A binder for the DUF4375 domain-containing protein from Brevibacillus had to complement a chemically mixed surface, in which aliphatic and aromatic side chains lay among acidic, basic and neutral polar groups on helices and loops. The problem was to cover the nonpolar parts without depriving the polar ones of partners.

The target sequence was: MREITTEALFHLYLDTLNSCGSYLRNASDDVVGYEVFEQFDIGVVSFFHESSLLRLLNAGLINTETMQRSSELRRLALELQKEDEWSLKALRTSTRWTTLLALADEIRSTINAE

The starting design, a helical minibinder of 88 residues, was: MSEEALESLRREFDALLSILEKNGISPEEIVKLFSELREIAKGMPPKQRRVVNAFYAAVLVPGFLEELLERVDEKSAEEFLSLLRSRA

Predicted starting complex, target first:
Amino acid sequence: MREITTEALFHLYLDTLNSCGSYLRNASDDVVGYEVFEQFDIGVVSFFHESSLLRLLNAGLINTETMQRSSELRRLALELQKEDEWSLKALRTSTRWTTLLALADEIRSTINAE
Amino acid sequence: MSEEALESLRREFDALLSILEKNGISPEEIVKLFSELREIAKGMPPKQRRVVNAFYAAVLVPGFLEELLERVDEKSAEEFLSLLRSRA
Repeated sequence: MREITTEALFHLYLDTLNSCGSYLRNASDDVVGYEVFEQFDIGVVSFFHESSLLRLLNAGLINTETMQRSSELRRLALELQKEDEWSLKALRTSTRWTTLLALADEIRSTINAE
Repeated sequence: MSEEALESLRREFDALLSILEKNGISPEEIVKLFSELREIAKGMPPKQRRVVNAFYAAVLVPGFLEELLERVDEKSAEEFLSLLRSRA
């Protein structure tokens, strides 16, 4: 009986989302290391998985648009990892990272407007 | 990581959780244990922190263990579980 509540899952989802954003472009190496390569990295696999997102949707904590964008954020993050762009250098210089960080900002803005 | 390594790590993780539950450790206490381990791991090298974070997520949201383990160093994960089992 280890399953957490949907409210707890939502807080972990929000923590994961907030570990990713355009603010990282100019953040210190230590901040990027912790936020992205430890927090976001692991959280995006689990708390942004389709099954987790469906739980949040069914509980009314996110809407369909937010779920779709969250799923896309996960897909982009995993793609960057597979293509060996999962590094501080890539985060600072890659246009694909700009797209990923902007998507996270957009998701956060959508949630705040609700 | 190979399918054999993933299966071995899954069995070790399940065995660890089974031992904790058999000893009367509640689900909430297991979550608290891994949360405390995550805090301790902040003082460790990135490979070890990543392992602890992966198992923390696996405890919180069941069903993603294999996907999370694909992201960690196999030897570091084996060492972590072995250490916890020796203390259980």

No affinities were measured, and all structures and outcomes described here were computed predictions. Each mutant was made from, and compared with, the best design up to that point, termed the current lead.

The first mutant combined L60G and F64Q. Binder Leu60, in helix 3, had rested against target Ile4, Leu12 and Phe47, and Phe64, in the following loop, against target His49. Prediction placed the mutant far above the starting design, and it became the current lead. Gly60 only grazed the hydrophobic patch, whereas Gln64 contacted target Ser46 and His49 and hydrogen-bonded to the latter. An amide plausibly suited these polar neighbours, and the loss of bulk may have let the helix settle, but the effects were not separated.

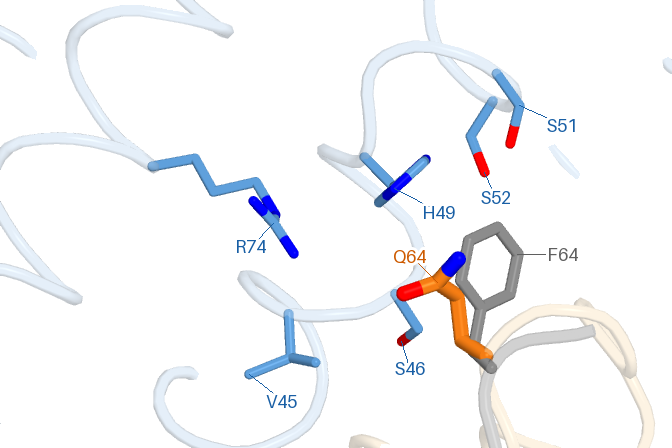
F64Q is shown near target Ser46, His49 and Ser51, with the old side chain gray, the new one orange and target residues blue. These views use one predicted model apiece and draw its polar contacts as dashes; the text goes by what most predictions agree on, which may be fewer bonds.

E28D shortened an acid in binder helix 2 that had touched target Ile4 and hydrogen-bonded to Thr5, including its backbone. Relative to the current lead, the edit strengthened the predicted association and was retained. Asp28 preserved those interactions and also packed against target Thr5. The shorter side chain probably held its carboxylate in place at a lower cost in flexibility.

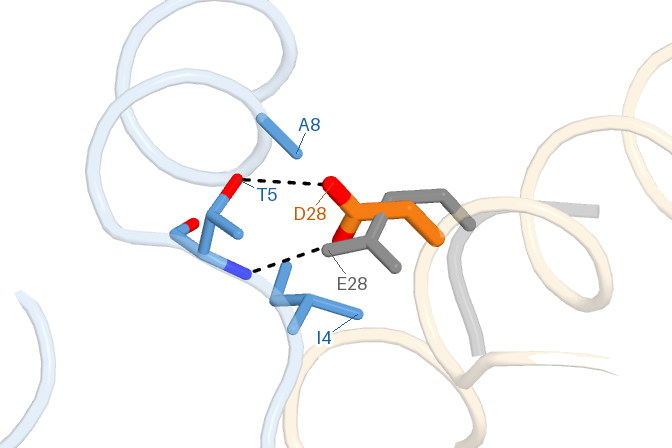
E28D is shown beside target Ile4, Thr5 and Ala8.

R50I and V61L were introduced together. Binder Arg50, in helix 3, had formed a salt bridge with target Asp41, and loop residue Val61 had contacted target Ser46 and Phe47. This mutant was predicted to be a much weaker binder and was discarded. Ile50 lay against target Glu38 with no charge to offer, Leu61 retained only target Ser46, and Gln64 lost its hydrogen bond to target His49. Either the missing ion pair or a crowded loop could have been responsible.

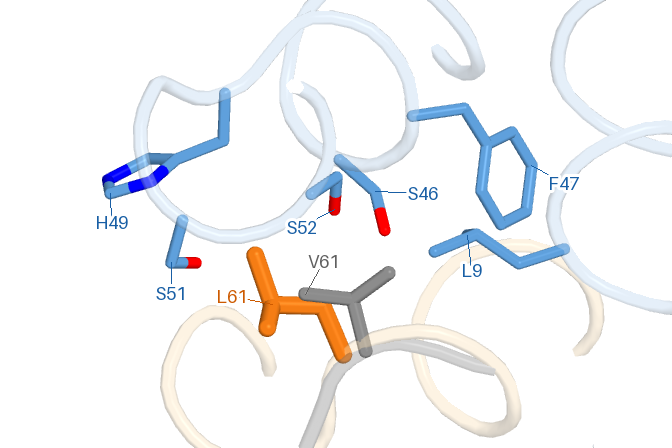
V61L is shown with target Ser46, Phe47 and His49.

In helix 2, D28E lengthened the acid bound to target Ile4 and Thr5, while R38I removed an arginine hydrogen-bonded to target Gln39. After these edits the predicted affinity was lower, and neither was kept. Glu28 gained a salt bridge to target Arg2 but held Thr5 only through its backbone, and Ile38 scarcely reached target Tyr34. This agreed with the earlier preference for aspartate, although R38I may have contributed.

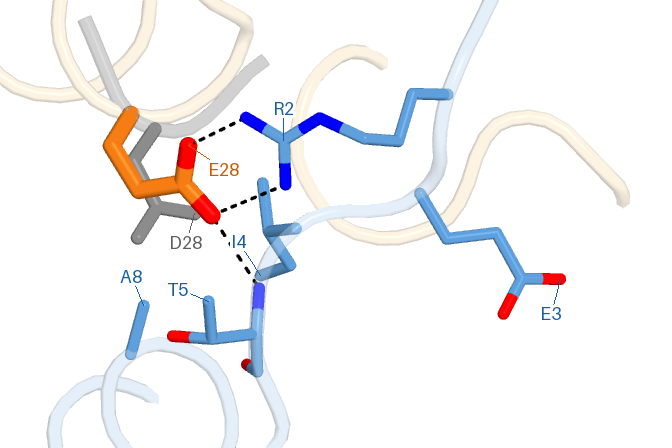
D28E is shown near target Arg2, Ile4 and Thr5.

E21R altered a helix 1 residue that had brushed target Met1 and Arg2, and S26P a loop residue with no persistent target contact. The calculations placed the pair about level with the current lead, which was unchanged. Arg21 brought a like charge close to target Arg2, and Pro26 made no lasting contact. Any repulsion was apparently tolerated at this edge of the site.

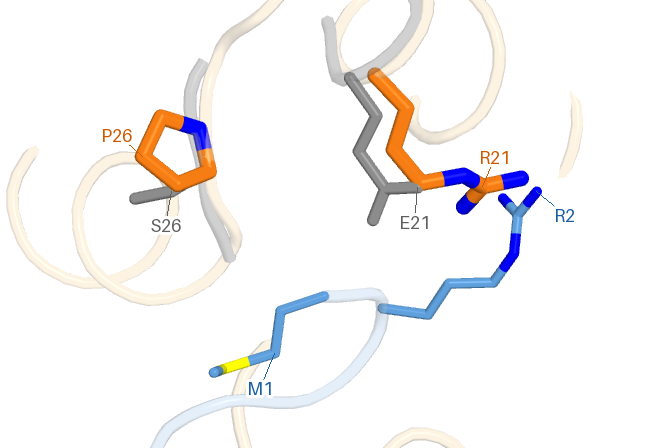
E21R and S26P are shown with target Met1 and Arg2.

L68I exchanged one isomer for another in binder helix 4, where Leu68 had packed against target Ile42 and Val45. The edit weakened the modelled association and was rejected. Ile68 touched target Ser46 instead, suggesting that branching nearer the backbone denied it leucine's reach to the hydrophobic pair.

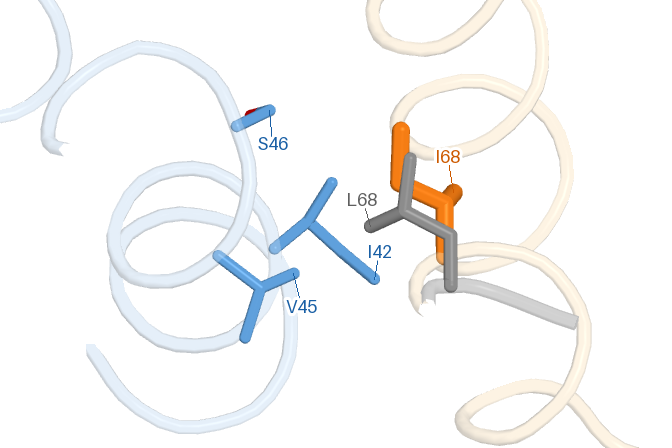
L68I is shown beside target Ile42, Val45 and Ser46.

L83K placed a charge in binder helix 5, where the leucine had made no sustained contact with the target. The mutant was predicted to be a roughly equivalent binder and was not adopted. Lys83 also remained outside the interface, which probably explained the indifference.

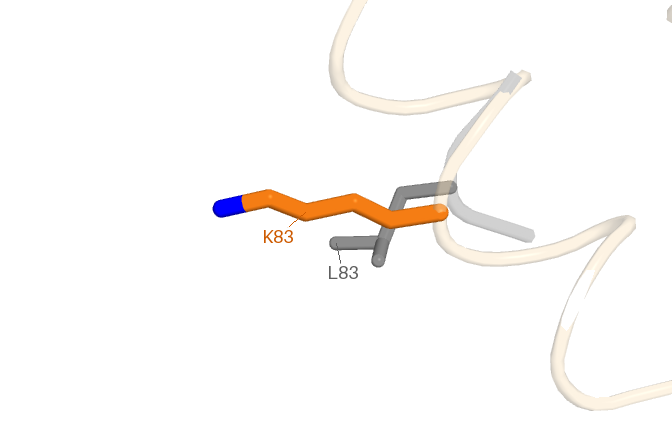
L83K is shown with no target residue close enough to be drawn.

D28E, at the acid engaging target Ile4 and Thr5, was next paired with P62V, at a loop proline that had touched target Met1. Predicted affinity fell sharply, and the edits were dropped. Val62 contacted target Met1 and Glu3, but Glu28 had no stable partner and binder Pro27 lost target Glu3 and Ile4. Removing the proline may have loosened the loop, compounding the cost of the longer acid.

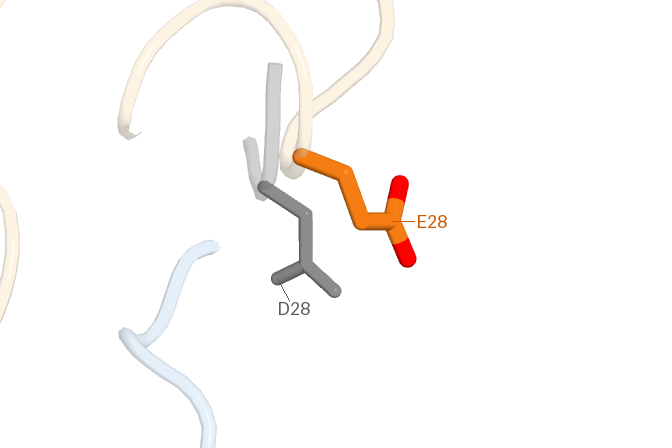
D28E is shown with the previous binder superimposed on the new pose and no target residue in drawing range.

P62Y and Q64F put aromatic rings into the same loop. Binder Pro62 had contacted target Met1, and Gln64 had hydrogen-bonded to target His49 and the Val45 backbone. Modelling ranked the mutant far below the current lead, which stood. Tyr62 found no regular partner, and Phe64 lay against target Ser46 and His49 without hydrogen bonds. Lost polar interactions and altered loop geometry were both plausible causes.

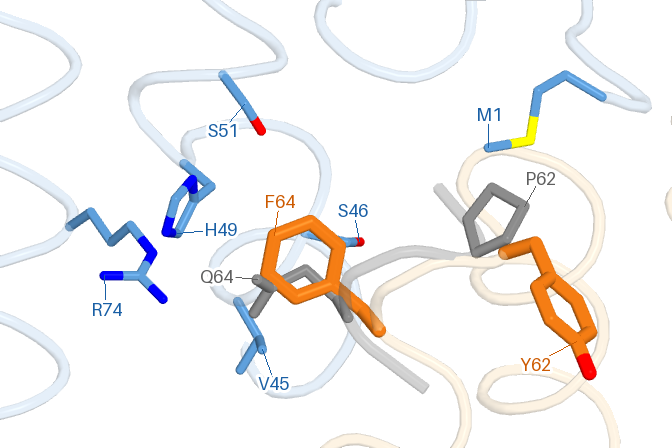
Q64F and P62Y are shown with target Met1, Val45, Ser46 and His49.

I25V trimmed a binder loop residue that had no consistent target contact, and R49E reversed the helix 3 charge that had paired with target Glu38. The edits greatly weakened the computed association and were discarded. The binder adopted a different pose, in which neither new residue engaged the target. Repulsion between Glu49 and target Glu38 was the likelier explanation, though it was not tested alone.

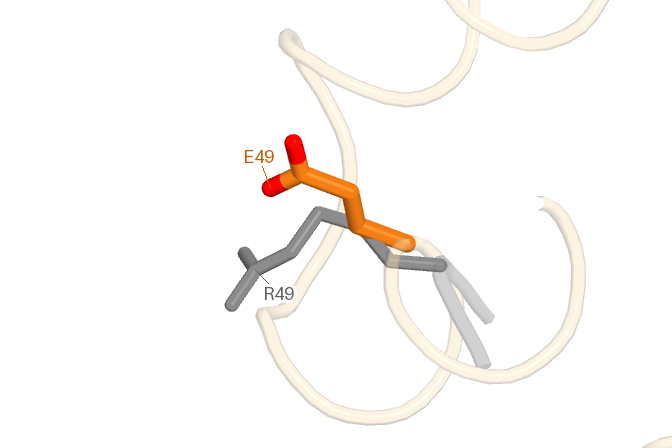
R49E is shown with the previous binder overlaid on the new pose and no target residue near enough to appear.

Y56H and V61A reduced binder Tyr56, which had packed from helix 3 against target Leu12, and Val61, which had touched target Ser46 and Phe47. The mutant was predicted to be a stronger binder and became the current lead. His56 barely reached target Leu12, but Ala61 kept both of valine's partners. Binder Gln64 gained a hydrogen bond to target Ser51, and Leu68 a contact with target Ser46. Together, the smaller side chains may have allowed the loop to seat more closely.

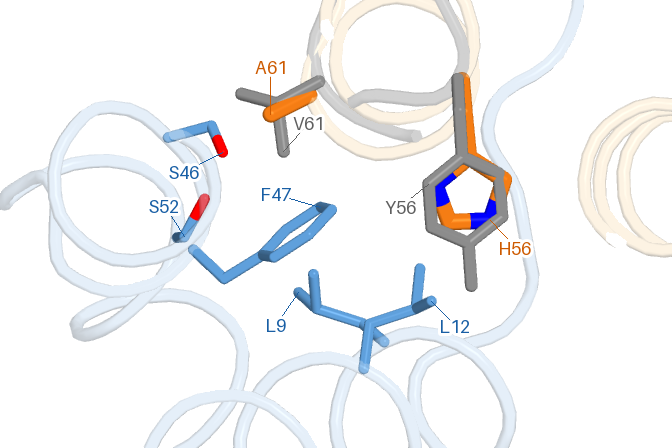
V61A and Y56H are shown near target Leu12, Ser46 and Phe47.

Q64Y replaced the glutamine hydrogen-bonded to target His49 and Ser51, and R71W a helix 4 arginine that had lain against target Val45 and hydrogen-bonded to Gln81. The expected affinity was much lower afterwards, and neither edit was carried forward. Tyr64 preserved the hydrogen bonds, whereas Trp71 made no stable contact. This pointed to the loss of Arg71, without excluding a cost from the bulkier tyrosine.

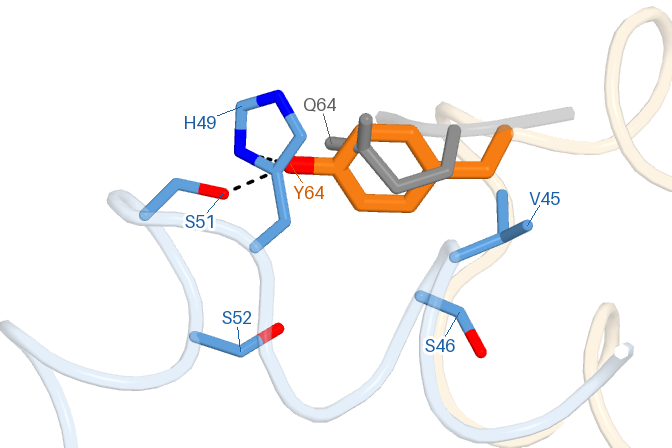
Q64Y is shown beside target Ser46, His49 and Ser51.

E21Q neutralized a binder residue that by then touched target Met1 and hydrogen-bonded to the Arg2 backbone. G60E accompanied it, at the glycine skimming target Ile4, Leu9, Leu12 and Phe47. Prediction put this mutant far below the current lead, and it was rejected. Gln21 disengaged, Glu60 pressed against target Ile4, Leu12 and Phe47, and binder Pro27 and Asp28 both lost target Ile4. A carboxylate in a hydrophobic patch probably carried a desolvation penalty, although the share due to E21Q was unknown.

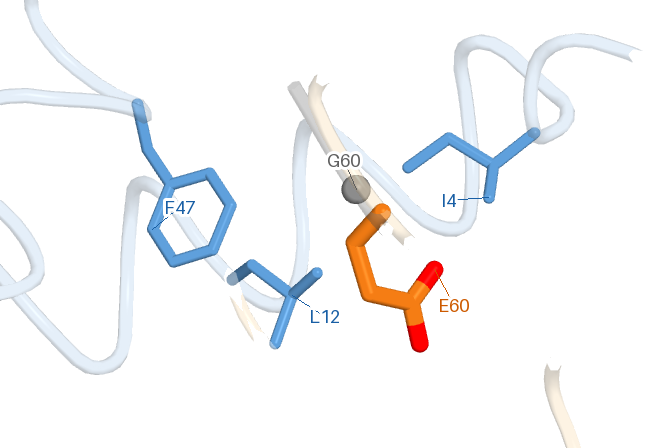
G60E is shown among target Ile4, Leu12 and Phe47.

R49T and A57W changed helix 3, where Arg49 had paired with target Glu38 and Ala57 had rested on target Phe47. They markedly weakened the predicted association and were not retained. Thr49 offered target Glu38 a hydrogen bond in place of the salt bridge. Trp57 spread over target Leu12, Ile42, Gly43 and Phe47, but Gln64 lost its hydrogen bonds to target His49 and Ser51. The indole may have wedged the surfaces apart, adding to any cost of the lost charge.

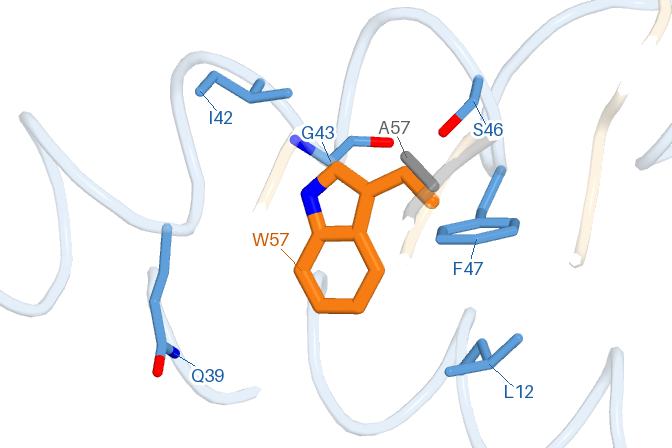
A57W is shown with target Leu12, Ile42, Gly43 and Phe47.

V31M lengthened a helix 2 side chain that had contacted target Leu12. The mutant was computed to bind about as well as the current lead, which remained in place. Met31 reached target Ile4 as well as Leu12, and the added contact perhaps only offset its greater flexibility.

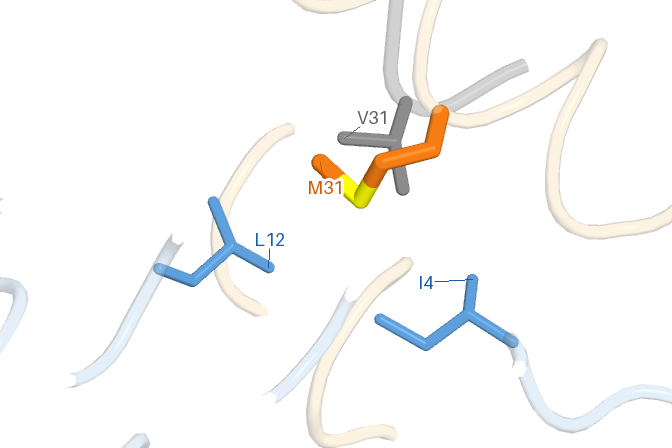
V31M is shown beside target Ile4 and Leu12.

Q64F, made alone, removed the binder amide that had hydrogen-bonded to target His49 and Ser51. Predicted affinity was lower, and glutamine was kept. Phe64 still contacted target Ser46 and His49 but could not form those bonds, and binder Ala61 and Leu68 lost target Ser46. The comparison supported a contribution from glutamine itself, probably through hydrogen bonding.

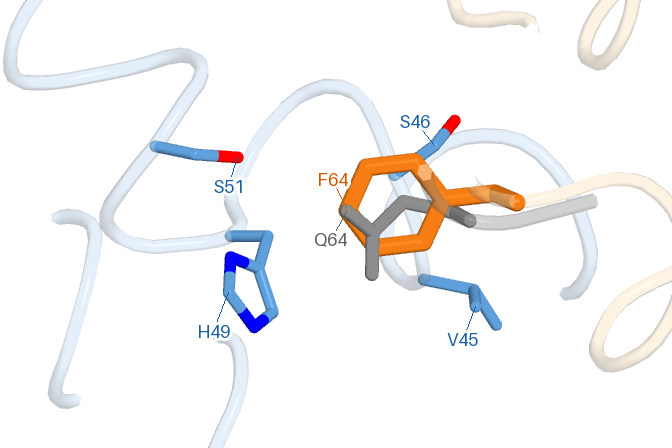
Q64F is shown near target Ser46, His49 and Ser51.

P27I replaced the helix 2 proline lying along target Arg2, Glu3 and Ile4, while L68G removed the side chain covering target Ile42, Val45 and Ser46. The calculations ranked the mutant far below the current lead, and it was discarded. Ile27 kept the proline's contacts and added target Met1, whereas Gly68 hardly touched target Ile42. Lost hydrophobic packing at position 68 was the probable cause, in keeping with L68I, though P27I was not assessed separately.

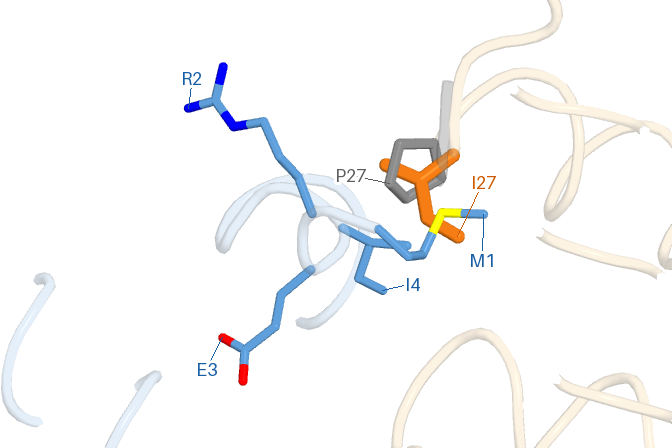
P27I is shown alongside target Met1, Arg2, Glu3 and Ile4.

The best design overall carried E28D, Y56H, L60G, V61A and F64Q. It ranked far above the starting design in prediction, with a confidently modelled interface.

Its sequence was: MSEEALESLRREFDALLSILEKNGISPDEIVKLFSELREIAKGMPPKQRRVVNAFHAAVGAPGQLEELLERVDEKSAEEFLSLLRSRA

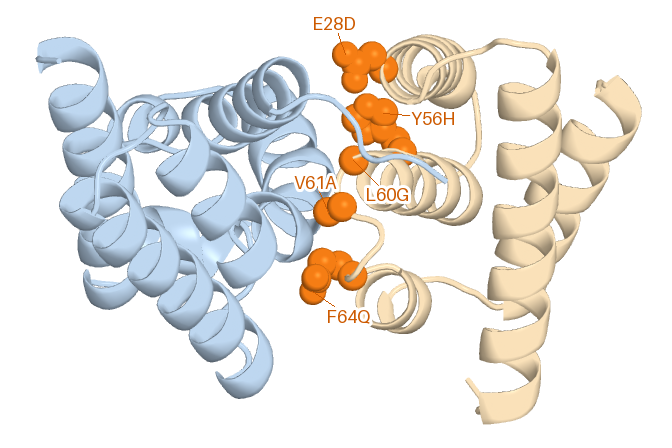
The final complex is shown with the target pale blue, the binder pale orange and side chains differing from the start as orange spheres.

The clearest preferences in these predictions came from single edits. They favored aspartate over glutamate at binder position 28 for target Thr5, glutamine over phenylalanine at 64 for target His49 and Ser51, and leucine over isoleucine at 68 for target Ile42 and Val45. Less directly, paired edits favored small residues at binder positions 57, 60 and 61, facing the hydrophobic patch around target Phe47, with histidine at 56 and proline at 62. They also favored keeping binder Arg49 and Arg50 opposite target Glu38 and Asp41, and Arg71 against target Val45 and Gln81. Binder Glu67, which paired with target Arg74, was never varied, while the tested edits at positions 21, 26, 31 and 83 could be made with little predicted effect, apart from E21Q in its pairing with G60E. The predictions argued against placing bulk or charge near target Phe47, removing the arginines that met the target's acids, or shortening the reach of binder Leu68.